Fitting an antibody to a Flavobacteriales HTH domain

A surface rich in lysine and arginine invites an acidic partner, but charge alone does little to position one. On this HTH domain-containing protein from Flavobacteriales, the basic side chains lie among glutamates, hydrophobic patches and exposed backbone. A binder has to supply hydrogen bonds and nonpolar cover close together without burying an unpaired charge.

The target sequence was: MRIRTIQKLIDLITQENTGNAKKISVLLGISERMVYKYLQILKQDFNAPVVFCRKKNSYVYTEKGNLNLYWQKK

The starting antibody Fv was: VH: QVQLVESGAEVKKPGSSVKVSCKASGGSISNRQFSWVRQAPGRGLEWMGRFIPSYDEANYAQNFPGRVTITADKSTSTVYMELRSLTSDDTAVYYCARAGTTNSLGVWGQGTMVTVSS VL: AIRMTQSPSTLSASVGDRVTITCRASQTVYDNLAWYQQKPGKAPKLLIYDTSNLQSGVPSRFSGSGSGTEFTLTISSLQPDDFATYYCQQFILEGPWTFGQGTRLEIK

Folding the sequences together gives this model.
């Protein structure tokens, strides 16, 4: 798993501009199987409420929230 | 604590429509995903469709071509399912259910019996 | 739509037995698989989400495993309260979603 690649996926989902898994595969330069693996990581390990929205033609988050991958200062 | 309360039992004639309501308590529906699931007497569970209120998007099972409409009223925290062109095969208990972040159905209504008879 | 097939359709077992119910998908659903328990006259209850995660409040004798197209629900030591019908459900992100046809668990 490449953190930069998953961050790009997070950004695309936040922008509601992913397309389907095939488009993501092309955009990120990874296999469709890896696209699905990253989507499952977001849902299962990061607890992100990801679904595919047909109106947007994008994976989207169904709830307000954010993923925080940054170290936080005290 | 979220609870889903469905409208009361209905008896319908073939060819008519039914609209079942599902009121969510304990929060806004805008951040949630809902499903309708039915169960004919003595039979298994059948997923009918889902609704994503924040995108006003419904997706339906292929078994109900053009007969199902799922909507919501955010101001009353209520989700609706309308089933048209009823036949006796539509006699069932109709459940609403709320999906969590994992998309599994963690909260269920009590079920609404719809009986279709001539 | 992805077909979900459960086996067996009916299972008889004694209190204390280890019970396994299987669910097969017609194509990969990855880990997007849940298990539900339903008792007569009641709404279904979520037991397992994402293949193997135990829902809060569900006894630890329940467990799930599998991936892709083949999944199992296991009850490690059957209790009288476990008499019920069990359903699997796939929930791939794109939809549509489908349930298995159910497995009725009878306690001898």
């Amino acid at each position: 798993m490449r953190i930069r690649t998953i961050q790009k996926l997070i950004d695309l989902i936040t922008q509601e501009n992913t397309g389907n898994a095939k488009k993501i595969s092309v955009l990120l330069g990874i296999s469709e199987r890896m696209v699905y693996k990253y989507l499952q990581i977001l849902k299962q390990d990061f607890n992100a409420p990801v679904v595919f929205c047909r109106k947007k033609n994008s994976y989207v988050y169904t709830e307000k929230g954010n993923l925080n991958l940054y170290w936080q200062k005290k | 604590q979220v609870q889903l309360v469905e409208s009361g039992a209905e008896v319908k004639k073939p060819g008519s429509s039914v609209k079942v309501s599902c009121k969510a308590s304990g929060g806004s529906i805008s951040n949630r995903q809902f499903s309708w699931v039915r169960q004919a007497p003595g039979r298994g569970l059948e997923w009918m469709g889902r609704f994503i209120p924040s995108y006003d998007e419904a997706n339906y099972a292929q078994n109900f071509p053009g007969r199902v409409t799922i909507t919501a009223d955010k101001s009353t925290s209520t989700v609706y399912m309308e089933l048209r062109s009823l036949t006796s095969d539509d006699t069932a208990v109709y459940y609403c259910a709320r999906a969590g972040t994992t998309n599994s159905l963690g909260v269920w209504g009590q079920g609404t019996m719809v009986t279709v008879s001539s | 739509a992805i077909r979900m097939t459960q086996s067996p359709s009916t299972l008889s077992a004694s209190v204390g037995d280890r019970v396994t119910i299987t669910c097969r998908a017609s194509q990969t659903v990855y880990d997007n698989l849940a298990w539900y328990q339903q008792k007569p006259g009641k709404a279904p209850k979520l037991l397992i989400y994402d293949t193997s995660n135990l829902q809060s409040g569900v006894p630890s004798r329940f467990s799930g495993s599998g991936s892709g197209t083949e999944f199992t629900l296991t009850i490690s030591s059957l209790q009288p309260d476990d008499f019920a019908t069990y359903y699997c459900q796939q929930f791939i992100l794109e939809g549509p979603w489908t349930f298995g046809q159910g497995t009725r668990l009878e306690i001898k």

None of these binders was made or tested, and all structures and binding effects are predictions. Binder residues are labelled heavy or light and numbered sequentially along each chain, rather than by an antibody scheme; unlabelled residues belong to the target. Each step was built on and compared with the incumbent, the best design up to that point.

Step 1 made the changes heavy R32N/I52E/T101I and light N32S. The predicted outcome was a large decline in binding, and the starting design stayed. Heavy I52 had rested against V51, heavy T101 had met P49, and light N32 had hydrogen-bonded to Q40 and K43. The variant could not be placed reliably, so its contacts are unknown. A carboxylate beside the nonpolar V51 was one plausible cost.

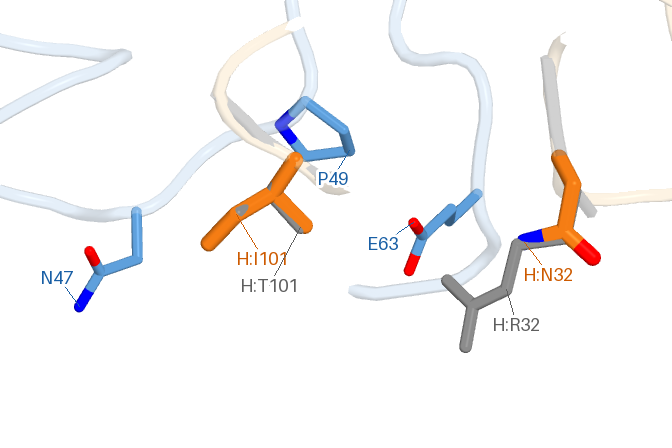
Heavy T101I/R32N overlaid on the earlier pose near N47, P49 and E63, with old side chains gray, new ones orange and target residues blue. The close-ups each come from a single predicted structure, whose polar contacts are dashed; the text goes by what most predictions agree on, which may be fewer bonds.

In step 2, the complex bearing heavy R32I/Q33F and light D31E/L93P was predicted to be about as tight as the incumbent's, and the changes were dropped. Heavy F33 covered V51, light E31 formed a salt bridge with R33, and light P93 exchanged L39 and K43 for Y36. Heavy T101 lost P49, so gains and losses may have cancelled.

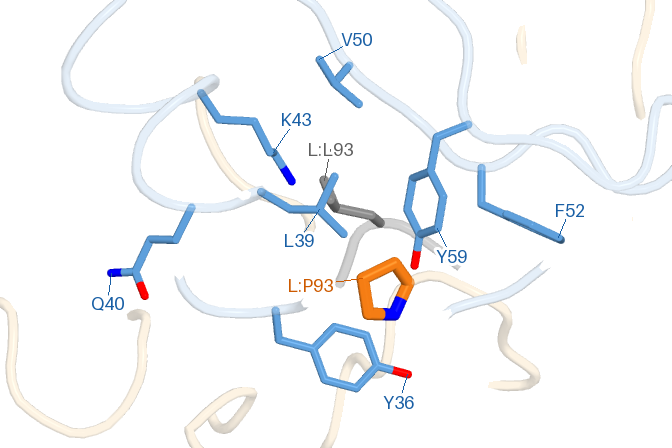
Light L93P among Y36, L39, K43 and Y59.

Following heavy I52L/E57D/T101P in step 3, predicted binding was enhanced, and this became the incumbent. Heavy L52 reached C53 as well as V51. Heavy D57, one methylene shorter than glutamate, kept the hydrogen bonds to the backbone of R54 and K55, while heavy P101 only grazed the target. Heavy N59 also gained contact with R54, and light E94 with N20. CDR-H2 may have fitted more closely, although no change was isolated.

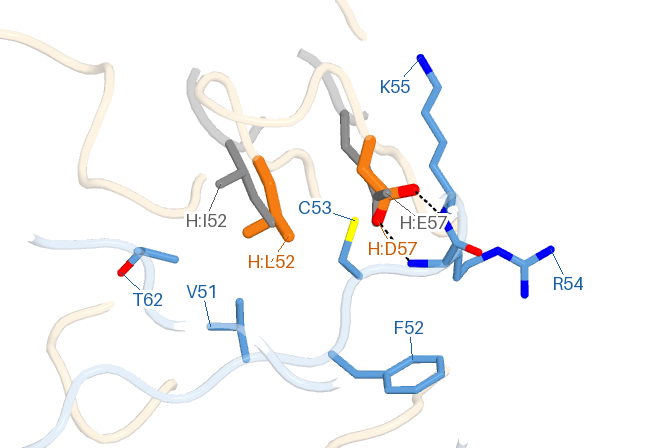
Heavy E57D/I52L beside V51, C53, R54 and K55.

Step 4, heavy N31S with light S52D/I92V: a far worse binder in the model, and not retained. Heavy S31 kept a backbone hydrogen bond to T62 and added a hydrogen bond to E63. Light V92 brushed Y36, and light position 52 had no lasting contact before or after. These contacts did not explain the loss.

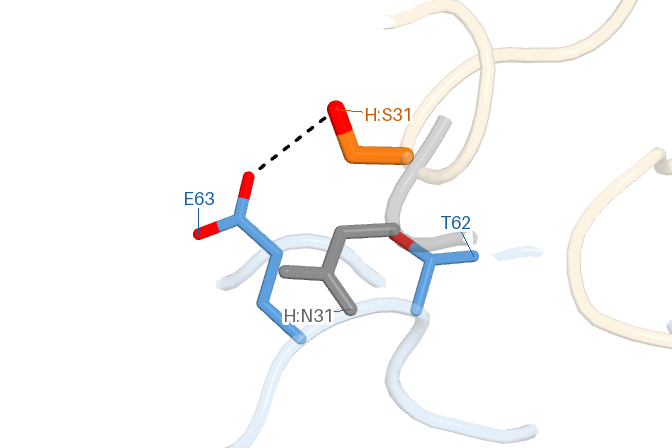
Heavy N31S beside T62 and E63.

Step 5 introduced heavy L52I/Y55K and light L93E. Computed binding declined steeply, leaving the incumbent in place. Heavy Y55 had lain against E16, C53, K56 and V60 while hydrogen-bonding to E16 and the Y61 backbone. Lysine might pair with E16, but it cannot reproduce a flat ring tipped with a hydroxyl. Light E93 also put charge where leucine had met L39, K43 and Y59. With no dependable pose, both explanations remained inferences.

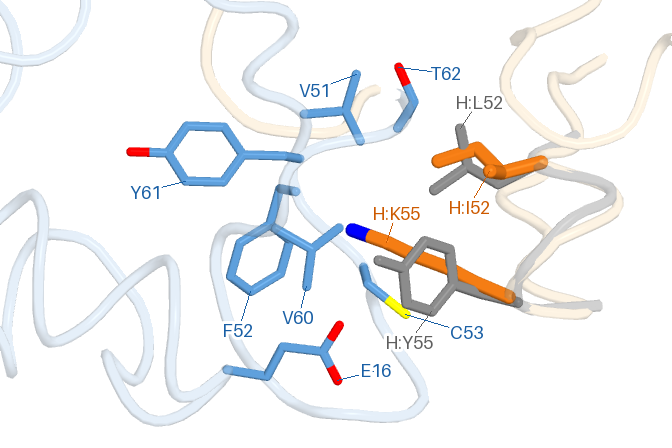
Heavy Y55K/L52I laid onto the earlier pose near E16, V51, C53 and V60.

In step 6, the complex bearing heavy N31S/Q33E and light F91L/I92V was predicted to be tighter, and all these changes were carried forward. Heavy S31 again bonded to E63, heavy E33 skimmed V51, and neither new light residue held a contact. Nearby, light D31 gained a hydrogen bond to Y36 as light L93 left L39 and K43. Since heavy N31S and light I92V had also appeared in step 4, light S52D became the suspect there, though the different accompanying changes here could have compensated.

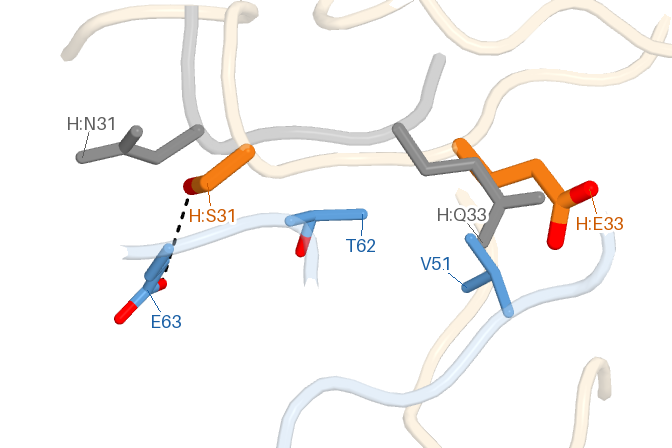
Heavy N31S/Q33E with V51, T62 and E63.

After heavy D56Q/P101W and light N32I in step 7, modelled binding was essentially unaltered, and the incumbent stood. Heavy W101 spread over P49 and V51 and bonded through its backbone to Q44, while light I32 preserved contact with Y36. Neutral heavy Q56 kept its backbone bond to K55 but lost the salt bridge. The added packing may have offset that loss.

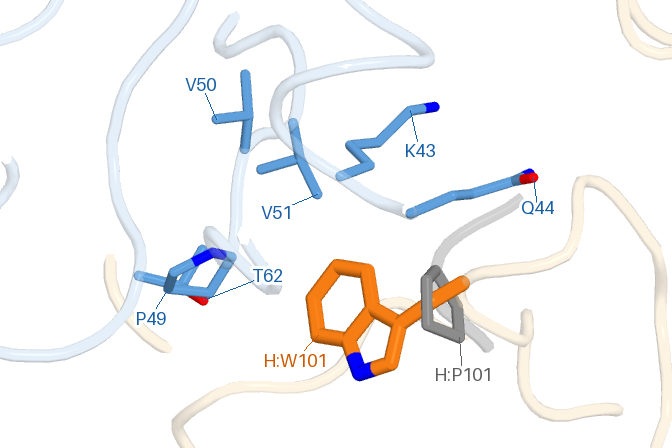
Heavy P101W near Q44, P49 and V51.

Step 8, heavy F34H/D57T: a much poorer predicted binder, which was discarded. Heavy D57 had combined its bonds to the target backbone with a salt bridge to R54, a role that neutral, branched threonine would struggle to fill. Heavy F34 had made no stable contact, but replacing it could have disturbed the antibody's own packing. No trustworthy pose emerged to separate these possibilities.

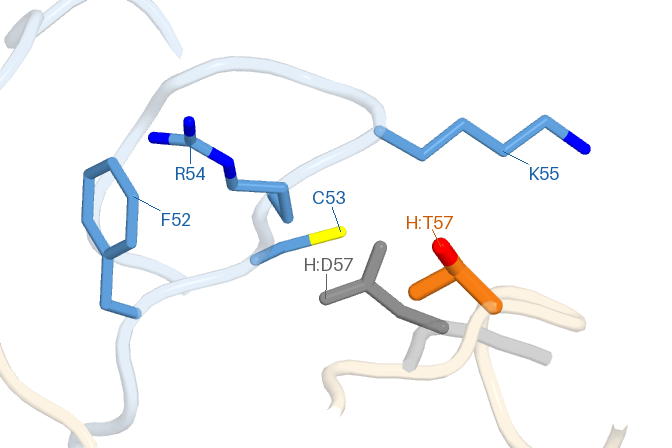
Heavy D57T beside C53, R54 and K55.

Step 9 restored two starting residues through heavy L52I/D57E. The result was a large predicted decline, so neither was kept. Heavy I52 held V51 but lost T62. Heavy E57 retained the backbone bonds without the R54 salt bridge, and heavy D56 lost its bridge to K55. Because both changes preserved charge, the result suggested that side-chain length or branching mattered in this loop.

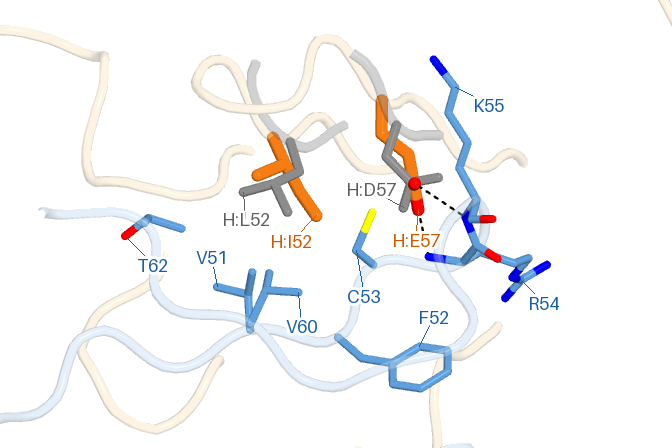
Heavy D57E/L52I with V51, R54, K55 and T62.

In step 10, the complex with heavy S31V/L52E and light L93D was expected to be far looser than the incumbent's and was set aside. Its geometry was uncertain. Valine removed the hydroxyl beside E63, and acids replaced the leucines facing V51 and T62 on one side and A21 and Y36 on the other. As in steps 1 and 5, stripping water from a charge at a packing position may have been costly.

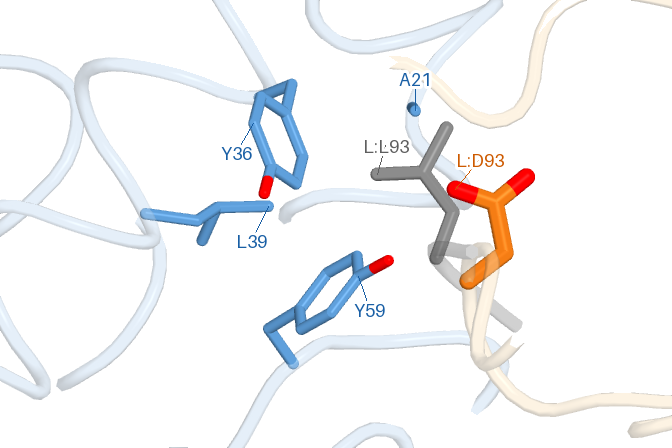
Light L93D superimposed on the earlier pose near A21, Y36, L39 and Y59.

Following heavy S31T/D57A in step 11, predicted binding was greatly reduced, and the incumbent remained. Heavy T31 still touched E63 but no longer bonded to it or to T62. Heavy A57, lacking a carboxylate, kept only packing against K55, and neighbouring heavy D56 lost its polar links to that lysine. The loss of polar anchoring at either site could account for the decline.

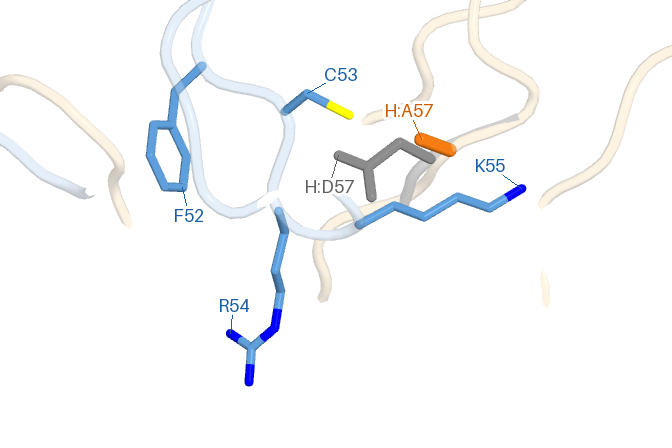
Heavy D57A facing C53, R54 and K55.

Step 12, heavy Y55R/D56G/D57I with light E94D: a far weaker binder by prediction, also rejected. These changes removed the ring beside V60 and the acids facing R54 and K55. They also shortened light E94, which had reached Y59 and the A21 backbone with hydrogen bonds. The model found no convincing placement, and the damage could not be assigned to any one change.

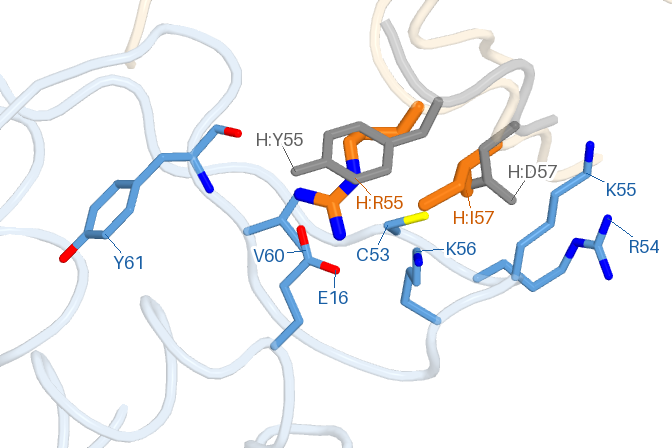
Heavy Y55R/D57I overlaid on the earlier pose near E16, R54, K55 and V60.

Step 13 brought in heavy A99G and light W97F. The computed outcome was an improvement, giving a new incumbent. Neither position touched the target consistently, before or after. Elsewhere, heavy N103 gained a hydrogen bond to K43 and heavy L52 lost contact with T62. The smaller residues may have let the two CDR3 loops settle differently, an indirect effect that the contacts could not establish.

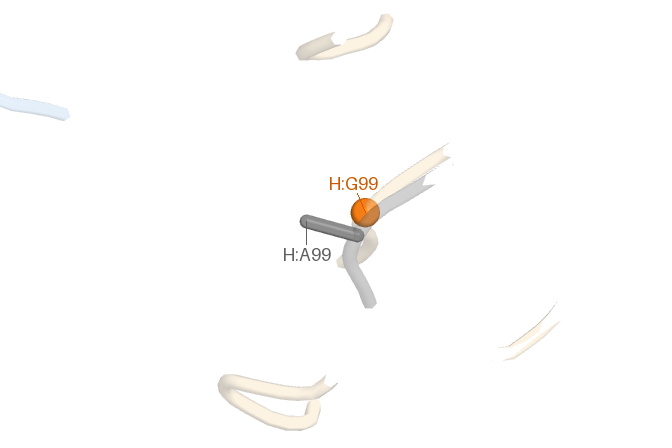
Heavy A99G, with no target residue near enough to be drawn.

In step 14, the complex carrying heavy S54Y/D57E and light D50P was modelled as much looser, and it was not adopted. Heavy Y54 gained packing against T62 and E63, and light P50 against Q44. Heavy E57 kept the backbone bonds, but heavy D56 lost its K55 salt bridge and heavy Y55 its packing against E16. Both losses had occurred in step 9, suggesting that the longer acid displaced its neighbours.

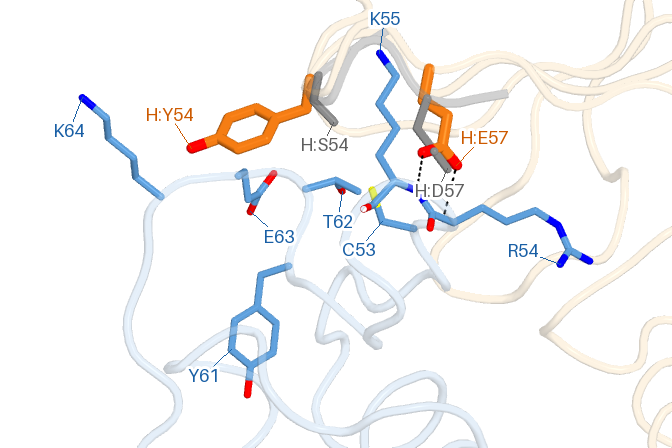
Heavy D57E/S54Y with R54, K55, T62 and E63.

After heavy R50N/S54T and light D31A in step 15, expected binding was reduced, and the incumbent held. The shorter heavy N50 lost arginine's hydrogen bond to the F52 backbone. Light A31 gave up the bond to Y36 and most of that contact, while heavy T54 remained marginal at T62. Either missing bond could have contributed.

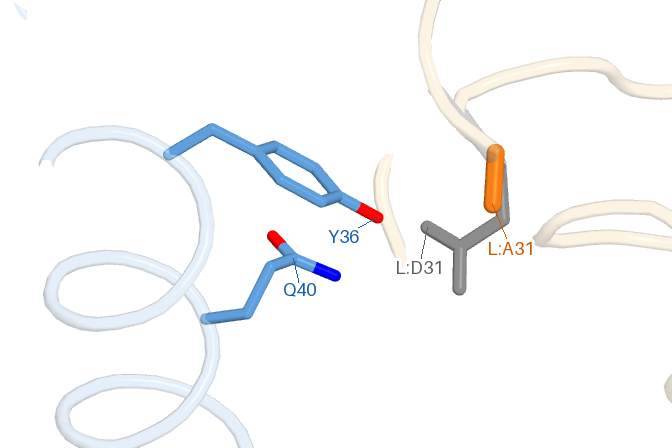
Light D31A beside Y36 and Q40.

Step 16, heavy S31N with light D50T: no appreciable change in predicted binding, so the incumbent was kept. Heavy N31 made the same contacts with T62 and E63 as serine had, and light position 50 stayed at the fringe of Q40 and Q44. Both sites appeared to tolerate these small polar alternatives.

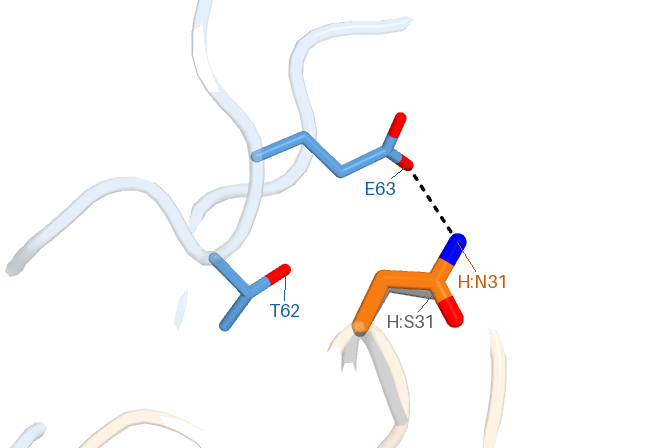
Heavy S31N next to T62 and E63.

Step 17 applied heavy E33N/D57E. Predicted binding fell sharply, and the changes were dropped. Heavy E33 had only grazed V51, whereas heavy D57 had gripped the backbone of R54 and K55. The variant had no reliable pose, but its decline matched the others containing heavy D57E. That implicated the extra methylene, although the change was never made alone.

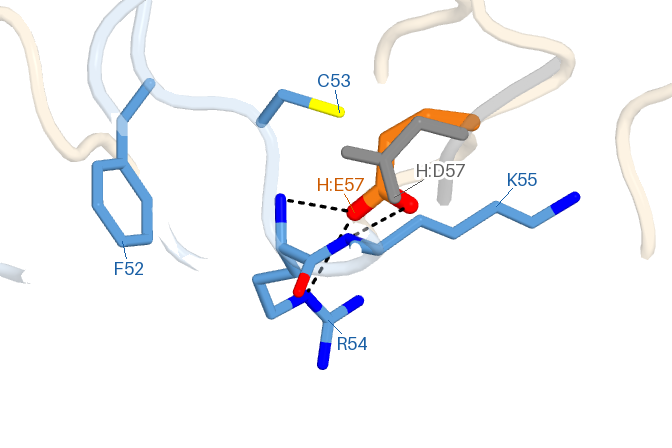
Heavy D57E near F52, C53, R54 and K55.

The best design was the incumbent from step 13, predicted to bind far better than the start and modelled with a confident interface. It carried heavy N31S/Q33E/I52L/E57D/A99G/T101P and light F91L/I92V/W97F.

Its sequence was: VH: QVQLVESGAEVKKPGSSVKVSCKASGGSISSREFSWVRQAPGRGLEWMGRFLPSYDDANYAQNFPGRVTITADKSTSTVYMELRSLTSDDTAVYYCARGGPTNSLGVWGQGTMVTVSS VL: AIRMTQSPSTLSASVGDRVTITCRASQTVYDNLAWYQQKPGKAPKLLIYDTSNLQSGVPSRFSGSGSGTEFTLTISSLQPDDFATYYCQQLVLEGPFTFGQGTRLEIK

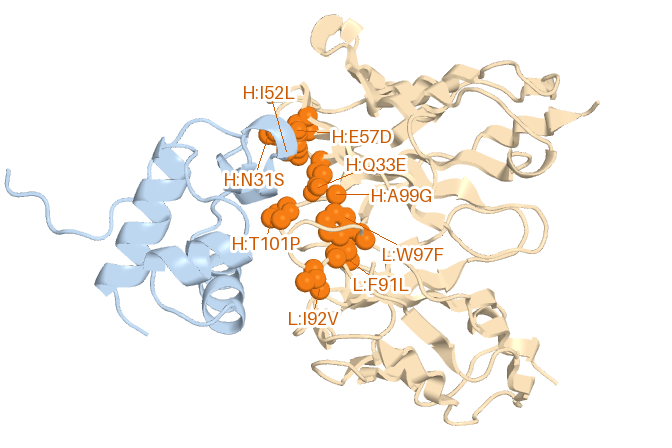
The whole final complex, with the target pale blue, the binder pale orange and side chains that differ from the start as orange spheres.

The predictions favored an interface centered on CDR-H2: leucine at heavy 52 against V51 and C53, tyrosine at heavy 55 between E16 and V60, and a short acid at heavy 57 against the backbone of R54 and K55. Heavy R50 reached the F52 backbone, and heavy D56 paired with K55. Around this core, they favored serine or asparagine at heavy 31 for T62 and E63, and a polar heavy N103 for Q40 and K43. Light Y30, D31 and N32 gathered around Y36, supported by a nonpolar light 93, while light E94 reached A21 and Y59. Smaller residues at heavy 99 and light 97 helped as a pair.

The predictions went against designs with acids at heavy 52 or light 93, basic replacements for heavy Y55, or any tested replacement for heavy D57, even glutamate. Because changes always came in groups, these preferences remain inferences. Added aromatic packing at the rim brought no net predicted gain in the combinations tried, so preserving the close fit of CDR-H2 appeared to come first.